# Side-chain swaps in an antibody against a bacterial methyltransferase

The target is a class I SAM-dependent methyltransferase from Roseibium aggregatum, or possibly one domain of it.

Target sequence: MITLDQVEKARRNYASLLRQFMIEGNSYHDRAPLLPHNLIRNCQLIVDRYELLKLIPKHGICAEIGTDKAAFAKKILELTDPKKLHIFELDTSRIEYENIQIAIEVGKCSVVEGDSAVNLSKFDDCFFDWVYIDGDHRYGGVKKDLEIAAQKVKQDGLIVLNDYTTWSPVGMTHCGVARAVNEFCIENNYELIFMAFQTMFYNDVVIRRVD

Starting antibody Fv: VH: DVQLQESGPSLVKPSQTLSLTCSVTGDSVSSGDWSWIRKFPGNRLEYMGYVDLSGITYYNPSLKSRISITRDTSKNQYYLDLNSVTTEDTATYYCANVALEYWGQGTLVTVSA VL: DIVLTQSPATLSVTPGNSVSLSCRASQSVSKYFHWYQQKSHESPRLLIKFVSELLSGIPSRFSGSGSGTDFTLSINSVETEDFGMYFCQQFDKQNKTFGGGTKLEIK

Predicted complex (target, then binder):
């Protein structure tokens, strides 16, 4: 039986090792640059990710990169009523197909197995009304997915990213999403237009091109 | 109302490619998902695959090395190509929407030397 | 793949009598289970979706039931227009499979 004292001892040991690792000159954290005011001045705070979906264009062609059990995909289908949702997932064995099975049967949803950057690159540029990124949370993976998604969304299309943070409290590890997003927005003139709260602060953020 | 109509040769020789056309009326090929199904002698049905509104395909694993489903949105048609056929590919071929609610009339293709 | 086994392969019935057609799955299937009718020289026709939901225009003498691995199509008081082939179909993930069919014929 595991006690709280055992958990706290493990946490202190982890913190000590990480501190020593960084003292030795190693890099660990993915620090996000601050966004200039003009890229955040239109950002609205939204109660949660489900209220956020009600603000996303309905009846469009959209994608979800990383679906896990497809629980959120079910909400996308219910709340945005898309013409088509393409799900990109490296490991489809975890999908709980009852969440999306009706949509697949009637042609509103498809599952594309494999590397998301490779598979997404096969679509025409400016194809999607919006893309939801929830795949690899490491900086390099997020950056790769974000760069491809930006090519594949329409000029006025939206990119939504899960886990807009520098730290994963459940995983007890660094998260690269906030760094990748902020660098991308600065480099490519994208603005944040929505931020949706989530428990444990794995917040969602919505970005679009500034015109 | 959606209507589907198969067309193509009724006789194909072994080792050749079986090629069929489905003409769609009452709906746009570019806004729907479209399937091919076949019925063998002895009444066994086999789902072959689909092409979706984005041009992404799904193929039955038993056929995936030989099958291609494509579309031409300007003609409002979609196509079946089945490579390297044998006499065991003799069947009635149907086009249908992905939900299998609307079916074509079917076309018998015989594979014979 | 899930294999659907229909029985009997042929069912002979006098019009006016009731029949039941069986479809057995090799592993448990959920509600994504459908029945099709195919009359001579016609295309398949969807009769019942989601185990028991009759499509519009299908006579009320048709009904579907079952769960898990065992599914039944029932026809109460068979009419002459009902003779033909009946297929069960399941949908799992992205794949659709059909049963081998039951031929309903006049006795």
């Amino acid at each position: 039986m595991i006690t709280l004292d055992q958990v706290e001892k493990a946490r202190r040991n982890y913190a000590s090792l990480l501190r020593q690792f960084m003292i030795e000159g190693n890099s660990y954290h993915d620090r996000a640059p601050l966004l200039p005011h003009n890229l955040i001045r239109n950002c609205q705070l939204i109660v949660d990710r489900y209220e956020l979906l009600k603000l996303i264009p309905k009846h469009g062609i959209c994608a979800e990169i990383g679906t896990d059990k497809a629980a959120f995909a079910k909400k996308i289908l219910e709340l945005t009523d898309p013409k088509k949702l393409h799900i990109f997932e490296l490991d489809t064995s975890r999908i709980e197909y009852e969440n999306i099975q009706i949509a697949i049967e009637v042609g509103k949803c498809s599952v594309v197995e494999g590397d998301s950057a490779v598979n997404l690159s096969k679509f025409d540029d400016c194809f999607f009304d919006w893309v939801y990124i929830d795949g690899d949370h490491r900086y390099g993976g997020v950056k790769k997915d974000l760069e491809i998604a930006a090519q594949k969304v329409k000029q006025d299309g939206l990119i939504v990213l899960n886990d807009y943070t520098t730290w994963s409290p459940v995983g007890m590890t660094h998260c690269g999403v906030a760094r990748a997003v902020n660098e991308f927005c600065i480099e490519n003139n994208y603005e944040l237009i929505f931020m949706a709260f989530q428990t444990m602060f794995y917040n969602d953020v919505v970005i679009r091109r500034v015109d | 109302d959606v209507q589907l109509q198969e067309s193509g040769p009724s006789l194909v020789k072994p080792s050749q490619t079986l090629s069929l056309t489905c003409s769609v009326t009452g709906d746009s090929v570019s806004s729907g998902d479209w399937s091919w199904i076949r019925k063998f002698p002895g009444n066994r049905l086999e789902y072959m695959g689909y092409v979706d509104l984005s041009g992404i395909t799904y193929y039955n694993p038993s056929l995936k090395s030989r099958i291609s489903i494509t579309r031409d949105t300007s003609k409002n048609q979609y196509y079946l190509d089945l490579n390297s056929v044998t006499t065991e590919d003799t069947a009635t071929y149907y086009c249908a929407n992905v939900a299998l609610e609307y079916w074509g009339q079917g076309t018998l293709v015989t594979v014979s030397a | 793949d899930i294999v659907l086994t229909q029985s009997p392969a042929t069912l002979s019935v006098t019009p006016g009598n009731s029949v039941s057609l069986s479809c057995r799955a090799s592993q448990s299937v959920s509600k994504y289970f459908h029945w099709y009718q195919q009359k001579s020289h016609e295309s398949p026709r969807l009769l019942i979706k989601f185990v028991s939901e009759l499509l519009s225009g299908i006579p009320s003498r048709f009904s579907g039931s079952g769960s898990g691995t065992d599914f039944t199509l029932s026809i109460n008081s068979v009419e002459t227009e009902d003779f033909g082939m009946y297929f069960c179909q399941q949908f799992d993930k992205q794949n659709k499979t059909f049963g081998g069919g039951t031929k309903l014929e006049i006795k």

The site combines a helix running through Tyr97, Gln101, Ile104 and Glu105 with strands bearing Lys84, His86 and Ser110, and loop residues including Lys83, Phe123 and Phe127.

Antibody residues are marked HC (heavy chain) or LC (light chain) and numbered sequentially along each chain; unmarked residues belong to the target. All structures and outcomes here come from computation, with nothing measured by experiment.

## 1. HC L53F and LC H34R

Q: HC Leu53 rests against Ile61, Lys83 and Lys84, while LC His34 hydrogen-bonds to Glu105. Should I expect HC L53F with LC H34R to leave binding intact, or change it?

A: Change it, for the worse, the prediction says. No reliable binding arrangement emerges. Both replacements are larger and may crowd the interface, but neither can be blamed alone.

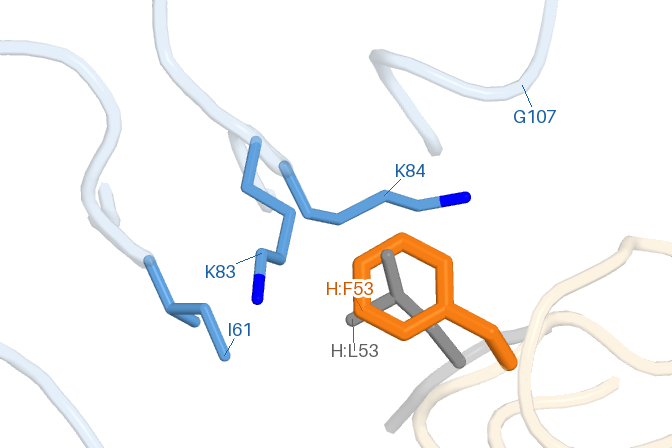
HC L53F beside Ile61, Lys83 and Lys84, with the old side chain gray, the new one orange and target residues blue. These views use one predicted model apiece and draw its polar contacts as dashes; the discussion ignores those that don't recur across predictions.

## 2. LC Y32Q and LC F91Y

Q: LC Tyr32 lies against Gln101 and Ile102. LC Phe91 covers Gln101, Ile104 and Glu105, and its backbone bonds to Gln101. Is LC Y32Q with LC F91Y harmful or helpful?

A: Harmful to predicted binding, apparently. The antibody's placement becomes uncertain. Removing one ring and making another more polar may weaken the hold on the helix.

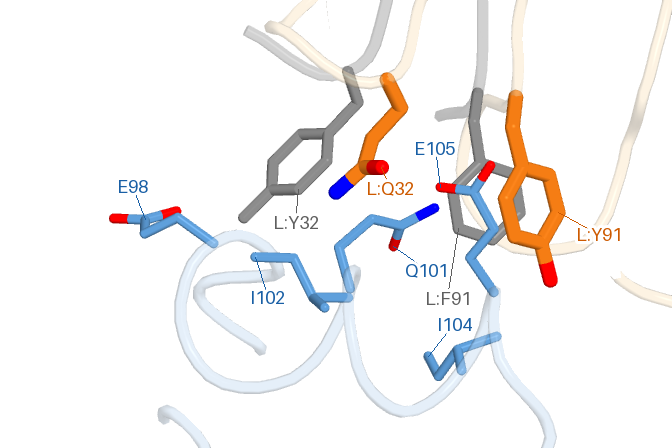
LC Y32Q and LC F91Y near Gln101, Ile102, Ile104 and Glu105.

## 3. HC D52N and LC K96H

Q: HC Asp52 forms a salt bridge with Lys84, and LC Lys96 grazes Glu105. How does HC D52N with LC K96H change affinity?

A: It probably lowers predicted affinity, and the modelled complex is unreliable. Each swap largely removes a charge facing an opposite one, which may explain the loss. The starting design remains the best design so far.

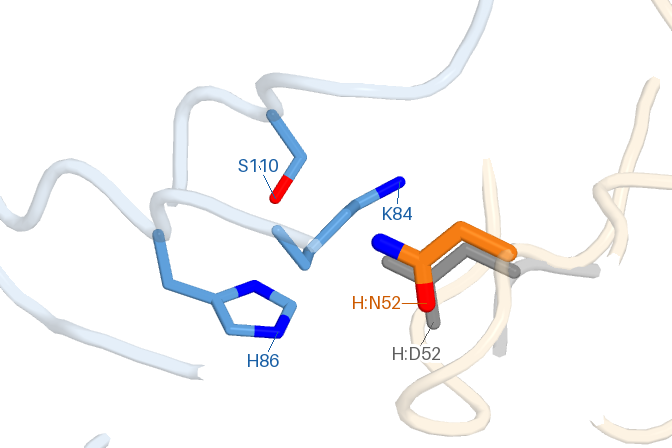
HC D52N, laid onto the earlier design's pose, with Lys84, His86 and Ser110.

## 4. HC D52E and LC K96R

Q: HC Asp52 again starts paired with Lys84, and LC Lys96 at the edge of Glu105. Should I expect HC D52E with LC K96R to preserve binding, or change it?

A: Change it, greatly for the better in the prediction. This becomes the best design so far.

HC Glu52 touches Lys84 without the salt bridge and hydrogen-bonds to His86 and Ser110, while HC Ser54 gives up its bond to His86. LC Arg96 bonds to the Glu105 backbone. Both swaps keep their charge and add reach, a plausible source of their joint gain.

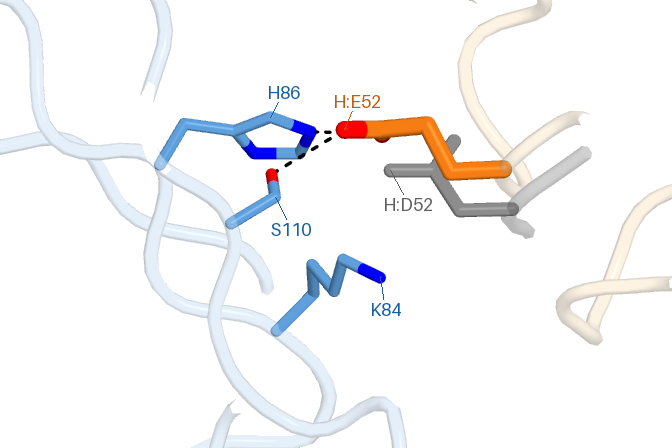
HC D52E with Lys84, His86 and Ser110.

## 5. HC E52D and LC Y32F

Q: HC Glu52 bonds to His86 and Ser110. LC Tyr32 now bonds to the Glu98 backbone besides touching Gln101 and Ile102. Is HC E52D with LC Y32F harmful or helpful?

A: Very harmful to predicted binding, apparently. HC Asp52 recovers the Lys84 salt bridge but loses both hydrogen bonds. LC Phe32 keeps its packing but has no hydroxyl for Glu98, and LC Arg96 releases Glu105. These losses probably outweigh the salt bridge and a restored bond from HC Ser54 to His86.

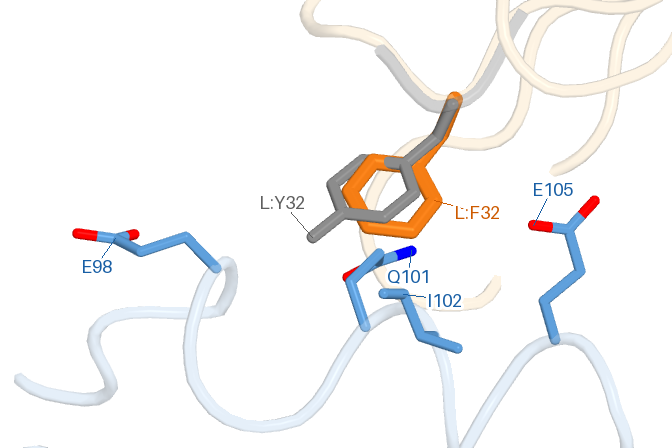
LC Y32F with Glu98, Gln101 and Ile102.

## 6. HC L53F and LC F50R

Q: HC Leu53 nestles against Lys83, Lys84 and Phe127, and LC Phe50 against Ile102. How does HC L53F with LC F50R change affinity?

A: It probably lowers it, going by the model. Yet HC Phe53 adds Ile61 to its neighbours, LC Arg50 keeps Ile102 and forms a salt bridge with Glu105, and HC Glu52 forms one with Lys84. The contacts do not explain the decline.

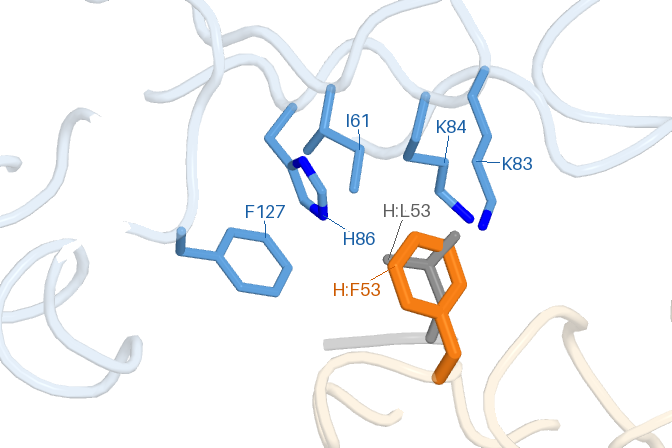
HC L53F among Ile61, Lys83, Lys84 and Phe127.

## 7. HC I56W and LC F91Y

Q: HC Ile56 sits against Val112 and Phe123, and LC Phe91 against Gln101, Ile104 and Glu105. Should I expect HC I56W with LC F91Y to leave binding intact?

A: No, the predicted change is for the worse. HC Trp56 extends to Asn119 and Lys122. LC Tyr91 trades packing on Gln101 for a backbone bond to it and also bonds to the Ile104 backbone, while LC Arg96 loses its Glu105 bond. The added bulk may fit poorly, but the contacts give no clear cause.

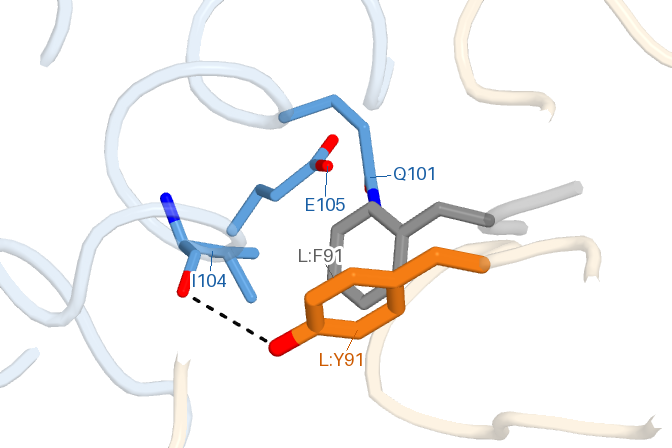
LC F91Y with Gln101, Ile104 and Glu105.

## 8. LC F91L and LC N95L

Q: LC Phe91 spans Gln101, Ile104 and Glu105, whereas LC Asn95 has no lasting target contact. Is LC F91L with LC N95L harmful or helpful?

A: Severely harmful, according to the prediction. The model finds no convincing placement. Leucine may cover the helix less well than a flat ring, though the swap at LC 95 could also disturb the loop.

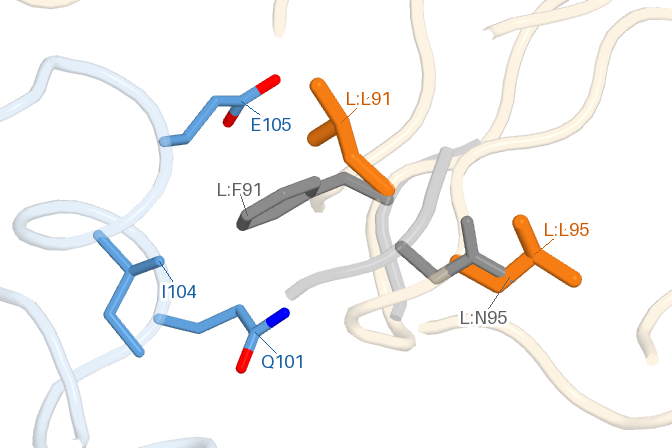
LC F91L and LC N95L, laid onto the earlier design's pose, with Gln101, Ile104 and Glu105.

## 9. HC V98H

Q: HC Val98 only brushes Glu105, Val106 and Gly107. How does HC V98H change affinity?

A: It probably leaves predicted affinity about unchanged, and the swap is not kept. HC His98 bonds to the backbones of Ile104 and Glu105 and touches Gly107. However, LC Arg96 loses its Glu105 bond and HC Glu52 its packing on Lys84, so gains and losses may cancel.

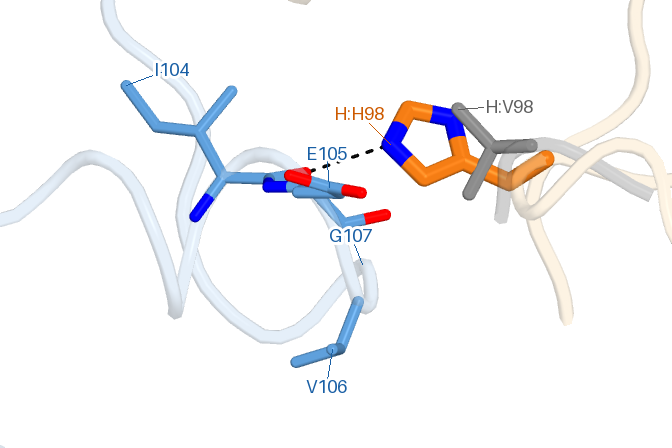
HC V98H with Ile104, Glu105, Val106 and Gly107.

## 10. HC S54G and HC Y58F

Q: HC Ser54 touches Phe123 and Phe127. HC Tyr58 leans on Ser110 and bonds to the Val111 backbone. Should I expect HC S54G with HC Y58F to preserve binding, or change it?

A: Change it, for the better as modelled. Both swaps enter the best design so far.

HC Phe58 lies against Ser110 and Val111, HC Gly54 makes only glancing contacts, and HC Leu53 regains Ile61. Shedding two hydroxyls may let the loop settle against this largely nonpolar patch, though the swaps' shares cannot be separated.

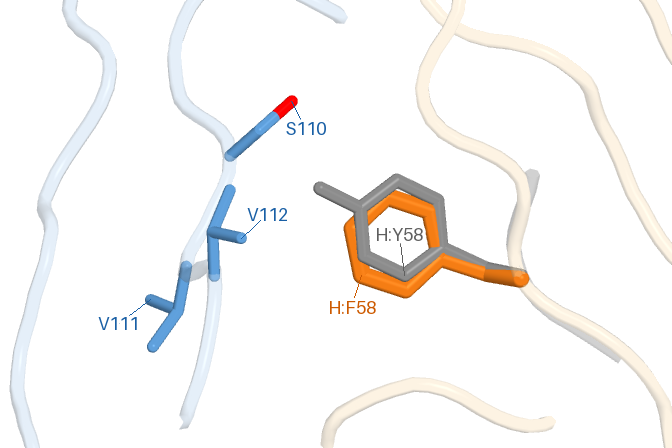
HC Y58F with Ser110, Val111 and Val112.

## 11. HC E52G and LC R96S

Q: HC Glu52 now engages Lys84 by a salt bridge and His86 and Ser110 by hydrogen bonds. LC Arg96 bonds to the Glu105 backbone. Is HC E52G with LC R96S harmful or helpful?

A: Harmful, apparently, with weaker binding predicted. Neither small replacement keeps a stable target contact. New bonds from HC Tyr50 to Ser110 and from the HC Leu53 backbone to His86 seem not to make up for the long, charged side chains.

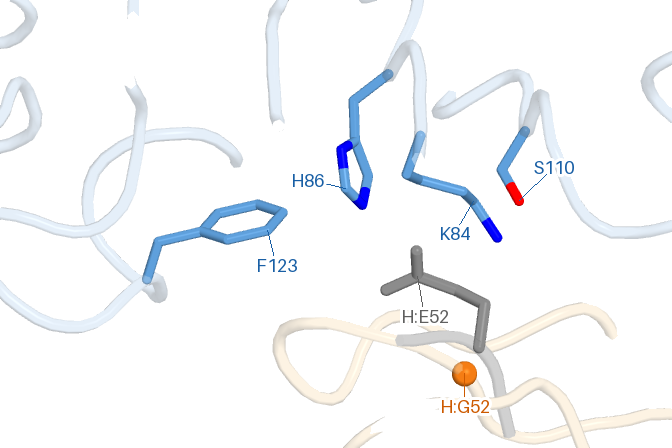
HC E52G with Lys84, His86 and Ser110.

## 12. LC D92Y

Q: LC Asp92 makes no consistent contact with the target. How does LC D92Y change affinity?

A: It probably raises predicted affinity, giving a new best design so far. LC Tyr92 only skims Tyr97 and Gln101. LC Phe50 gains Glu105, and LC Phe91 exchanges packing on Gln101 for a backbone bond. LC Tyr32 loses Ile102, and LC Arg96 loses its Glu105 bond, which thus seems dispensable. The benefit may come from removing a negative charge near a helix bearing Glu98 and Glu105.

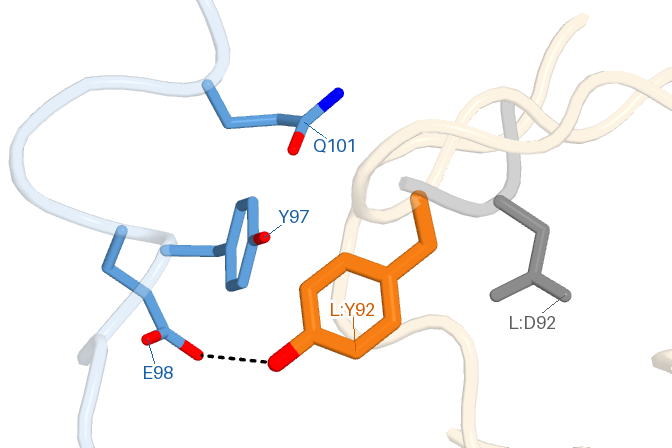
LC D92Y with Tyr97, Glu98 and Gln101.

## 13. HC F58N

Q: HC Phe58 now makes only light contact with Ser110 and Val111. Should I expect HC F58N to leave binding intact, or change it?

A: Change it, much for the worse in the model. HC Asn58 has no dependable target contact, and HC Glu52 stops packing against His86. The drop is larger than these contacts suggest; perhaps the ring also supports neighbouring side chains.

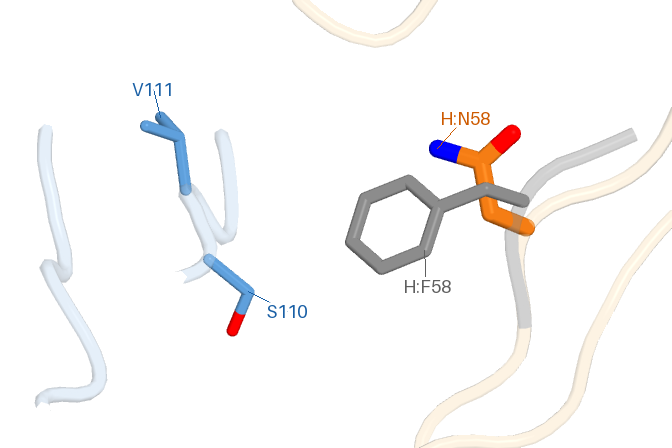
HC F58N with Ser110 and Val111.

## 14. LC F91D and LC R96G

Q: LC Phe91 covers Ile104 and Glu105 and bonds through its backbone to Gln101, while LC Arg96 grazes Ile104 and Glu105. Is LC F91D with LC R96G harmful or helpful?

A: Very harmful to predicted binding, apparently, with no trustworthy complex found. Replacing a ring with an acid beside Glu105, while removing a nearby positive charge, likely costs packing and adds repulsion.

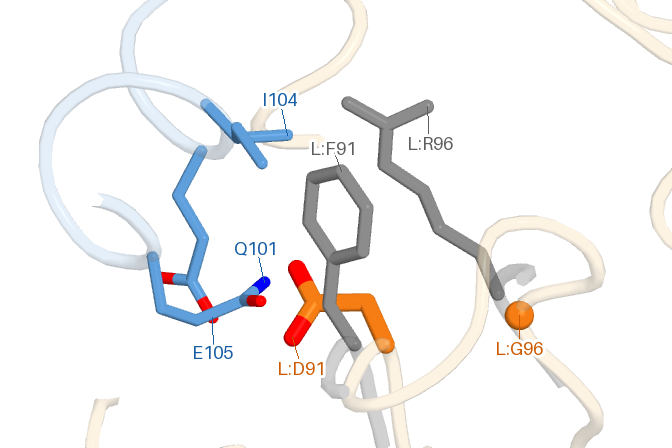
LC F91D and LC R96G, laid onto the earlier design's pose, with Gln101, Ile104 and Glu105.

## What this target wants from a binder

Design 12 is the overall best, carrying HC D52E, HC S54G, HC Y58F, LC D92Y and LC K96R. Its interface is modelled with confidence, and it is predicted to bind far better than the start.

Final sequences: VH: DVQLQESGPSLVKPSQTLSLTCSVTGDSVSSGDWSWIRKFPGNRLEYMGYVELGGITFYNPSLKSRISITRDTSKNQYYLDLNSVTTEDTATYYCANVALEYWGQGTLVTVSA VL: DIVLTQSPATLSVTPGNSVSLSCRASQSVSKYFHWYQQKSHESPRLLIKFVSELLSGIPSRFSGSGSGTDFTLSINSVETEDFGMYFCQQFYKQNRTFGGGTKLEIK

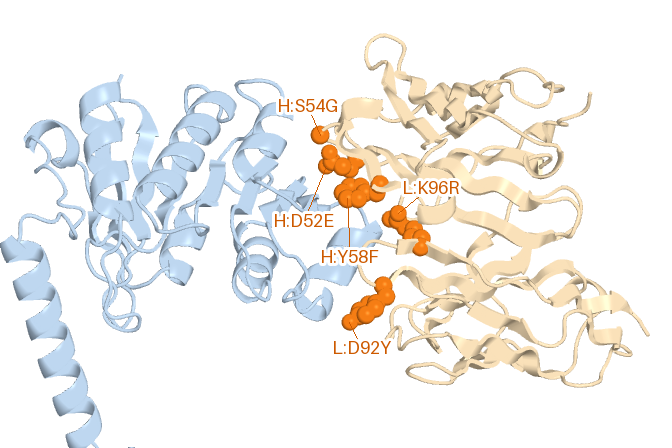
The whole final complex, with the target pale blue, the binder pale orange and side chains that differ from the start as orange spheres.

On the strand side, the predictions favor a long acid at HC 52 that reaches Lys84, His86 and Ser110, with HC Asp33 also pairing with Lys84. Around it they favor aliphatic side chains at HC 53 and HC 56, glycine at HC 54 and a ring at HC 58.

Along the helix, they favor aromatics: LC Tyr32 at Gln101, LC Phe50 at Ile102 and LC Phe91 over Ile104 and Glu105. LC His34 bonds to Glu105, LC Lys93 touches Tyr97, and the preferred design has arginine at LC 96 and tyrosine in place of an acid at LC 92.

The clearest swap to avoid is a small polar residue for the HC 58 ring. Shortening HC 52, enlarging HC 53 or HC 56, and replacing LC Tyr32 or LC Phe91 also look unfavorable, though that evidence comes only from paired swaps.